# Fitting a minibinder to the loops of kynurenine formamidase

A phenylalanine on a surface loop marks this site on kynurenine formamidase, an enzyme from the Terrabacteria group. Around it lie lysines and polar residues, and a 72-residue minibinder met them with two helices and the loop between.

Target sequence: MPKVYDVSMLIHEGMQVYKNKDEKRPKFETTSDFQTGSAHETRLHLDAHTGTHIDAELHMVPGGKTIETVGLDKLIGPCRVIDLTGVQDGITRADLEPHAPKAGEFLLFKTRNSFEETFNFEFIYLKEDGARYLAEIGVRGVGTDGLGVERSQPDHATHVALLSKDIVVLEGLRLKDVPAGTYFMIALPLKLSGIDAAPARVILFEGLEPGTLTFA

Starting binder: GLTRLDVGGQVINLEQPSARDRSVIAIVDYVLDYGDDTMEDVVNMLKQVGLDLNEEEAQELVDKIREWLANQ

Predicted starting complex, target first:
């Protein structure tokens, strides 16, 4: 029987947000309830980059592609959780080489970030040389528990290196309870038109090996 | 060089930083790299890691840490 991991961050009004900026916190507005009407209804106010989310090229590249253009063929398929819990600052090419990344892989980085529940200003990030290495290989995507894949780099070099090559950037995962290994991933962003990211529900299947998928 | 900064009556140890001081240094590093944050943003971020400064004091802190980083 396949085991299922929900590796998605809970979205709530007190959740961690990038740089702990209060204006980035979700707001759930009750627009009607059973004292004012016949149903409970809630309006959501949140950034497209809240919690577990997928970035689109537009996020860092002027005129770039938007989130609804990211194909499901990149988001549904095999992935690999790699153990980078020994990395102290940022993930370099040298940290990645022993894991032998291959073209078409989706790599999920298990780091110290995976064990933290609040925003850490020293979160582990993918350094530019690591990002360029993965882009040269032609990976399909990368994922991190951090609310950002990078910090402290000029010109957003990691994001640009990945997104300009149509490599998926998946941020805000919860990999704490997921052992390193191979999985079948389903990562589904909200189908939002014309914007730079969307929150996603991300699920990993252990012991599931579906056959060839076709996308209509 | 300088091993301790005194800003707004609060001391930051640069050579043997506490967990708070490491977070302060990291926050200043973000300001230097992107320029997307206002001094009000910096004040709010510093306050959340336990350093309560006004904007003038926060600017002084940024300038001093920037100078220290440049000499490392």
């Amino acid at each position: 029987m396949p085991k299922v991991y929900d590796v998605s961050m809970l979205i709530h009004e007190g959740m961690q947000v990038y740089k702990n900026k209060d204006e980035k916190r979700p707001k759930f507005e009750t627009t009607s309830d059973f004292q004012t009407g016949s149903a409970h209804e809630t309006r959501l106010h949140l950034d497209a980059h809240t919690g577990t989310h997928i970035d689109a090229e537009l996020h860092m590249v002027p005129g770039g592609k938007t989130i609804e253009t990211v194909g499901l063929d990149k988001l549904i398929g095999p992935c690999r959780v790699i153990d980078l819990t020994g990395v102290q600052d940022g993930i370099t090419r040298a940290d990645l080489e022993p894991h032998a990344p291959k073209a078409g892989e989706f790599l999920l980085f298990k780091t110290r970030n995976s064990f933290e529940e609040t925003f850490n200003f020293e979160f582990i990030y993918l350094k530019e040389d690591g990002a360029r290495y993965l882009a040269e290989i032609g990976v399909r995507g990368v994922g991190t528990d951090g609310l950002g894949v990078e910090r402290s780099q000029p010109d957003h070099a990691t994001h640009v290196a990945l997104l300009s090559k149509d490599i998926v950037v998946l941020e805000g995962l919860r990999l704490k309870d997921v052992p390193a290994g191979t999985y079948f991933m389903i990562a589904l962003p909200l189908k939002l038109s014309g914007i730079d990211a969307a929150p996603a529900r991300v699920i990993l299947f252990e012991g599931l090996e579906p056959g060839t998928l076709t996308f209509a | 060089g300088l091993t301790r900064l005194d800003v707004g009556g609060q001391v930051i140890n640069l050579e043997q930083p506490s967990a708070r001081d490491r977070s302060v240094i990291a926050i200043v590093d973000y300001v230097l790299d992107y320029g997307d944050d206002t001094m009000e943003d910096v004040v709010n971020m510093l306050k959340q890691v336990g350093l309560d400064l006004n904007e003038e004091e926060a600017q002084e802190l940024v300038d001093k840490i920037r100078e220290w980083l440049a000499n490392q």

At the start, the target's Phe121 lay against the binder's Ala26, Ile27 and Tyr30 on the first helix, and Met45 and Val49 on the second. The target's Lys19 and Lys21 met binder aspartates, while its loop from Arg151 to His156 ran along the first helix.

All structures and binding outcomes here were computed, and none was measured. Each round was compared with the parent sequence, meaning the best design up to that point.

## Around the target's Phe121 and lysines

In round 1, upon changing Met45 to Trp, the complex was predicted to form less readily. The methionine had rested against the target's Lys19 and Phe121. The variant could not be placed reliably, but a rigid indole may have been too bulky for a space that suited a flexible chain.

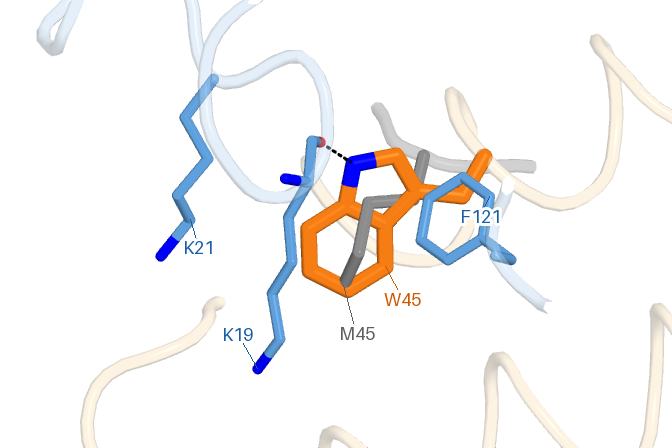
Met45 to Trp, with the old side chain gray, the new one orange and the target's Lys19, Lys21 and Phe121 blue. These views use one predicted model apiece and draw its polar contacts as dashes; the text follows the consensus of the predictions, so the two can differ.

Round 2 combined Asp33 to Glu with Asp37 to Glu, and predicted affinity worsened. Asp33, on the first helix, had touched the target's Ser152, while Asp37, in the connecting loop, had formed salt bridges with Lys19 and Lys21. Longer side chains may have misplaced the charges, though the pose was uncertain and neither substitution was tested alone.

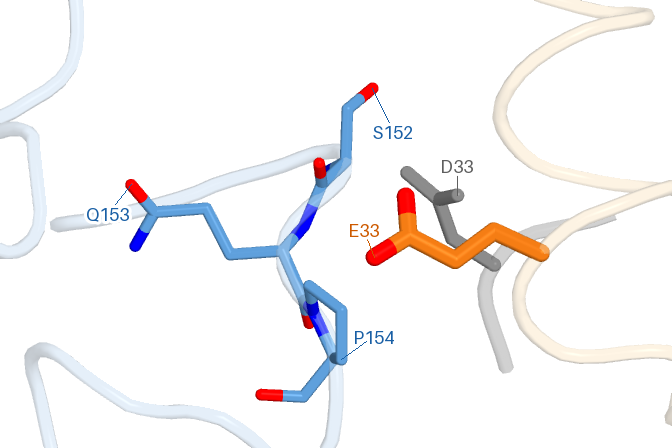
Asp33 to Glu beside the target's Ser152, Gln153 and Pro154.

Round 3, Asp41 to Ile, brought a decline in computed affinity. This second-helix aspartate had paired with the target's Lys21 while sitting near the like-charged Glu23. No dependable structure emerged, but losing the salt bridge plausibly outweighed any relief from repulsion.

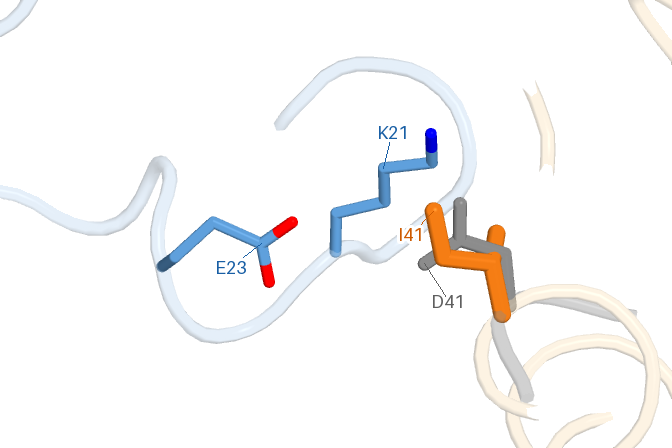
Asp41 to Ile, laid onto the parent's pose, near the target's Lys21 and Glu23.

Carrying Ala26 to Met and Gln48 to Tyr, the modelled complex in round 4 appeared less stable. Ala26 had touched the target's Phe121, and Gln48, on the second helix, had hydrogen-bonded to its Asn20. Either larger side chain could have crowded the interface, and the uncertain pose left open which.

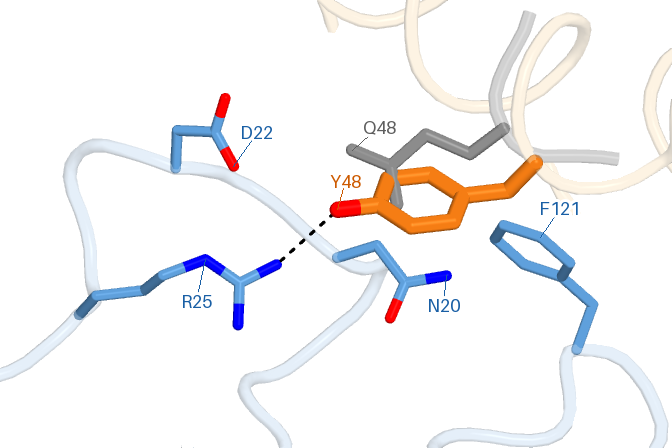
Gln48 to Tyr near the target's Asn20, Asp22, Arg25 and Phe121.

With Ala26 to Lys in round 5, the complex was expected to form less readily. The variant had no trustworthy placement, but a long, charged chain seemed a poor replacement for a methyl group against the target's Phe121. The starting binder remained the parent sequence.

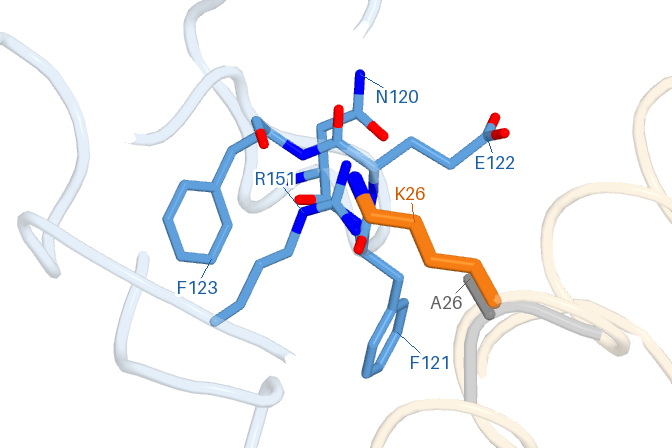
Ala26 to Lys, laid onto the parent's pose, near the target's Phe121, Glu122 and Arg151.

Round 6 introduced Tyr30 to Asp, and predicted affinity improved greatly. The tyrosine had leaned on the target's Lys19, Phe121 and Arg151 and hydrogen-bonded to the Phe121 backbone. Aspartate kept contact with Lys19, formed a salt bridge to it and made hydrogen bonds with Ser152. A compact acid apparently suited this positively charged spot better than a ring, and Asp30 was carried forward.

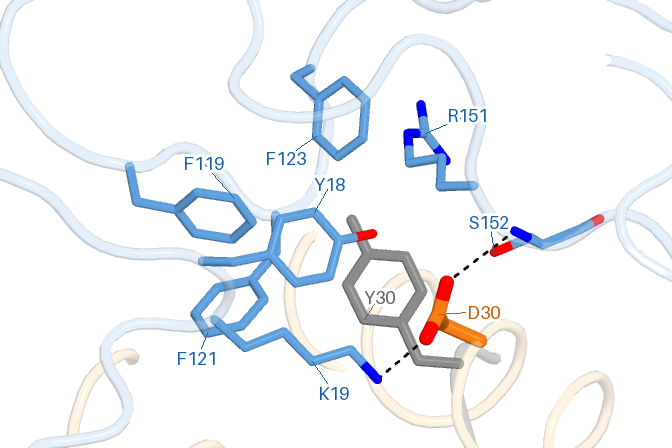
Tyr30 to Asp among the target's Lys19, Phe121, Arg151 and Ser152.

## The binder's loops and second helix

Round 7, Ser18 to Asn, showed little departure from the parent sequence in computed affinity. Neither residue at this binder loop position made lasting contact with the target, which probably explained the result. The substitution was not kept in this round.

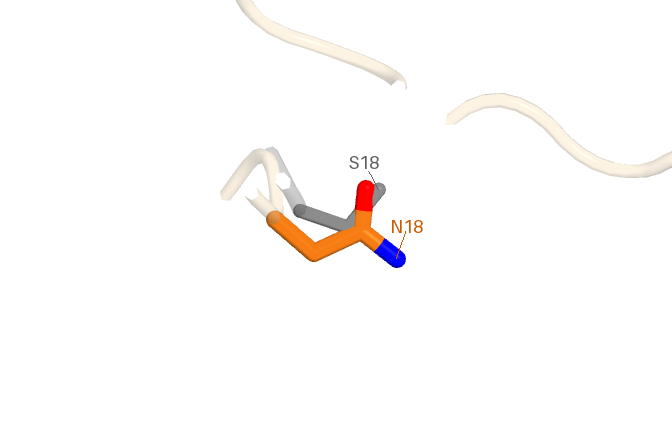
Ser18 to Asn, with no target residue close enough to draw.

Carrying Asp37 to Ala, the modelled complex in round 8 appeared far less stable. Alanine could not replace the salt bridges to the target's Lys19 and Lys21, and no reliable pose was found. Together with round 2, this suggested a need for negative charge here, perhaps at aspartate's particular reach.

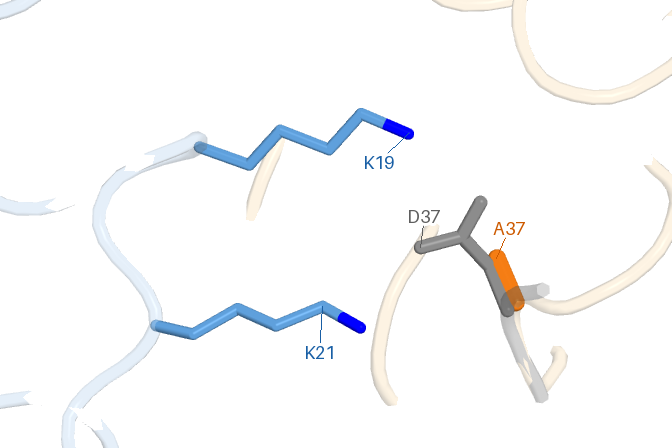
Asp37 to Ala beside the target's Lys19 and Lys21.

Upon changing Gln48 to Ser in round 9, the complex was predicted to form about as readily. Serine, like glutamine, touched and hydrogen-bonded to the target's Asn20, so a small polar group seemed sufficient. Elsewhere, the binder's Asp30 lost its close packing against Lys19. The parent sequence kept Gln48.

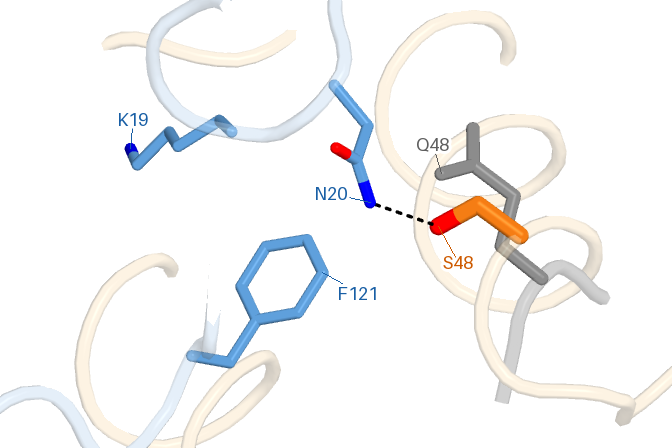
Gln48 to Ser near the target's Lys19, Asn20 and Phe121.

## The first helix along the target's Ser152 loop

Round 10 paired Ser18 to Asn with Asp29 to Lys, and predicted affinity improved. Asn18 again found no steady partner. Asp29 had simply rested against the target's Ser152 in the parent, whereas lysine also hydrogen-bonded to that residue's backbone. Since Asn18 alone had made little difference, Lys29 was the likelier cause. Both were carried forward.

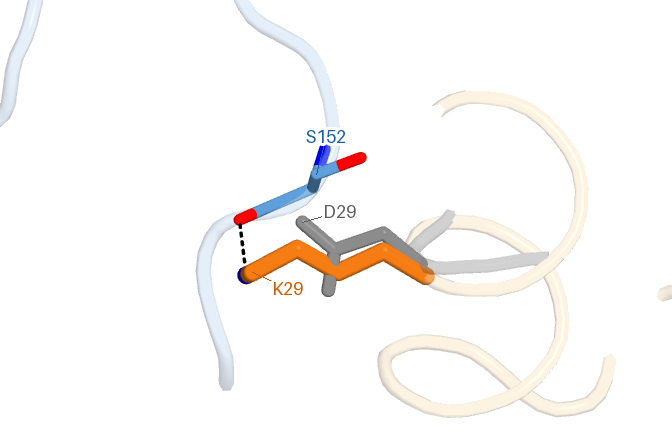
Asp29 to Lys beside the target's Ser152.

Round 11, Lys29 to Glu with Tyr34 to Asp, brought a decline in computed affinity. Glu29 only grazed the target's Ser152. The binder's Tyr34 had covered the target's Arg151, Ser152, Gln153 and His156 and hydrogen-bonded to that loop's backbone, and Asp34 traded all this for a salt bridge with Lys19. The binder's Asp33 also lost contact with Pro154. The new charge pair apparently could not offset a looser hold on the loop.

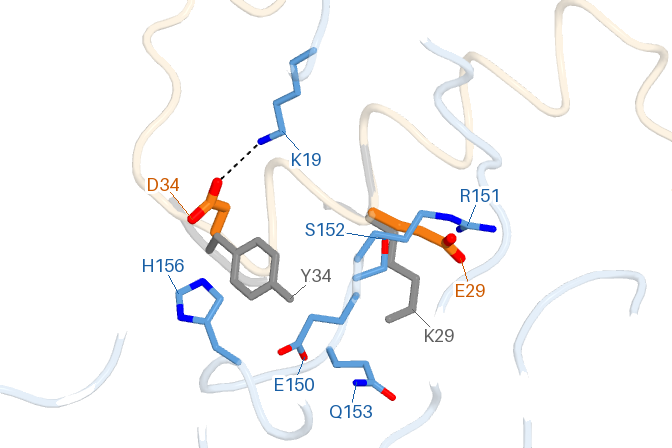
Tyr34 to Asp and Lys29 to Glu near the target's Lys19, Ser152, Gln153 and His156.

Carrying Asp33 to Thr, the modelled complex in round 12 appeared far more stable. Aspartate had touched the target's Ser152 and Pro154, and threonine reached Gln153 as well. Its neutral, branched side chain may have seated the helix more snugly.

Nearby contacts shifted too. The binder's Ala26 regained contact with Phe121, and its Asp30 added a hydrogen bond to Ser152 while losing packing against Lys19. Hydrogen bonds from the binder's Ser23 to Glu122 and from its Lys29 to Ser152 disappeared. Thr33 joined the parent sequence.

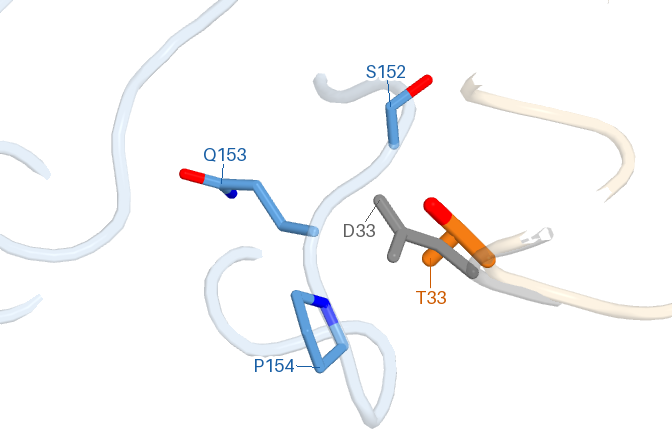
Asp33 to Thr beside the target's Ser152, Gln153 and Pro154.

With Ile27 to Leu and Tyr34 to Asp in round 13, the complex was expected to form less readily. Leucine preserved the contact with the target's Phe121, but Asp34 lost the tyrosine's hydrogen bonds and scarcely reached Gln153 and His156. The contacts pointed to position 34, though this pairing could not isolate it.

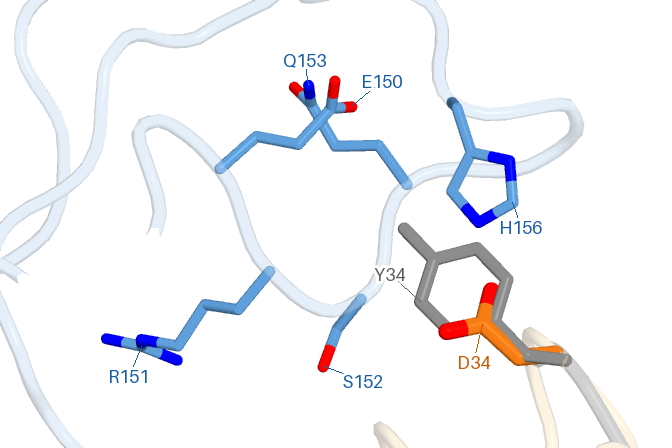
Tyr34 to Asp near the target's Ser152, Gln153 and His156.

Round 14 tried Tyr34 to Asn, and predicted affinity worsened. Asparagine merely brushed the target's Gln153, Asp155 and His156, and the bonds to the Ser152 and Gln153 backbone were gone. Because asparagine is neutral, lost reach and surface seemed a sufficient explanation.

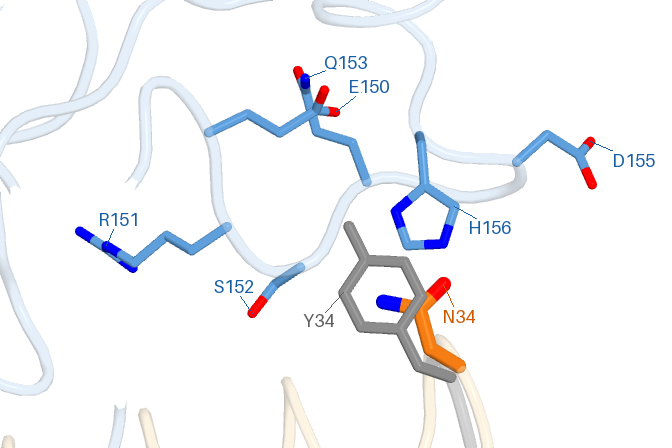
Tyr34 to Asn near the target's Gln153, Asp155 and His156.

Round 15, Tyr34 to Asp alone, gave a decline from the parent sequence in computed affinity. Aspartate hydrogen-bonded to the target's His156 but gave up the ring's broad contact with the loop. This substitution could therefore have accounted for the losses in rounds 11 and 13.

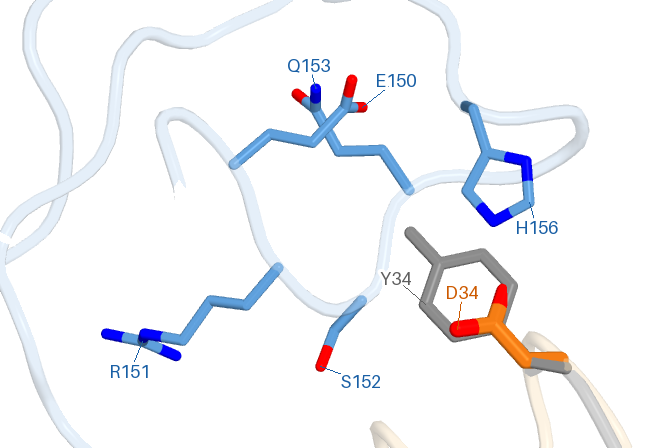
Tyr34 to Asp beside the target's Arg151, Ser152, Gln153 and His156.

Carrying Asp30 to Trp, the modelled complex in round 16 appeared far less stable. Tryptophan spread across the target's Tyr18, Lys19, Phe119, Phe121, Phe123 and Arg151, but forfeited the Lys19 salt bridge and the Ser152 hydrogen bonds. As with the original tyrosine, aromatic packing seemed worth less here than well-placed polar bonds.

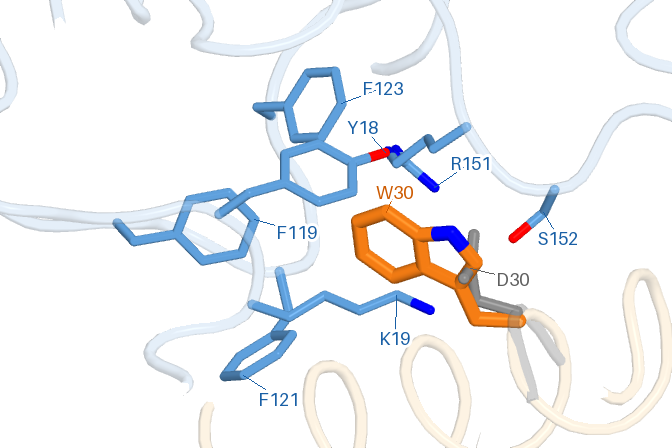
Asp30 to Trp among the target's Tyr18, Lys19, Phe121, Arg151 and Ser152.

## The whole interface

The best design came from round 12 and was predicted to bind far better than the start, with a confidently modelled interface. It carried Ser18 to Asn, Asp29 to Lys, Tyr30 to Asp and Asp33 to Thr.

Final binder: GLTRLDVGGQVINLEQPNARDRSVIAIVKDVLTYGDDTMEDVVNMLKQVGLDLNEEEAQELVDKIREWLANQ

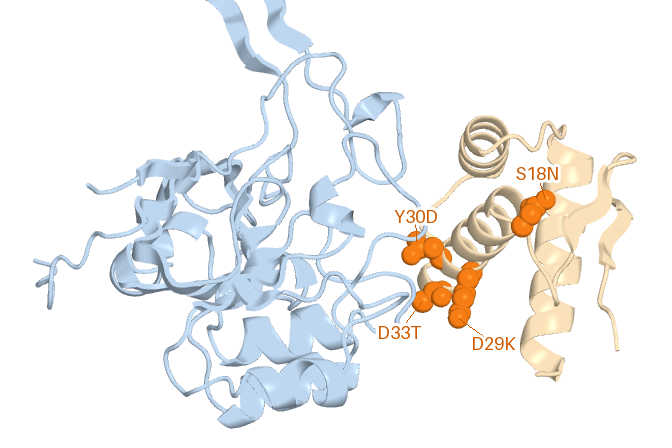
The final complex, with the target pale blue, the binder pale orange and the side chains that differ from the start as orange spheres.

The predictions favored short acids facing the target's lysines: binder Asp30 between Lys19 and Ser152, Asp37 between Lys19 and Lys21, and Asp41 beside Lys21. Along the target's Ser152 loop, they favored threonine at binder position 33, tyrosine at 34 and probably lysine at 29.

The target's Phe121 stayed surrounded by the binder's nonpolar Ala26, Ile27, Met45 and Val49, while the binder's Arg22, never varied, paired with Glu122. Position 48 accepted either glutamine or serine as a hydrogen-bonding partner for the target's Asn20.

The changes to avoid, by these predictions, were extra bulk at binder positions 26 and 45, an aromatic ring at 30, a short polar side chain at 34, and loss of the negative charge at 37 or 41.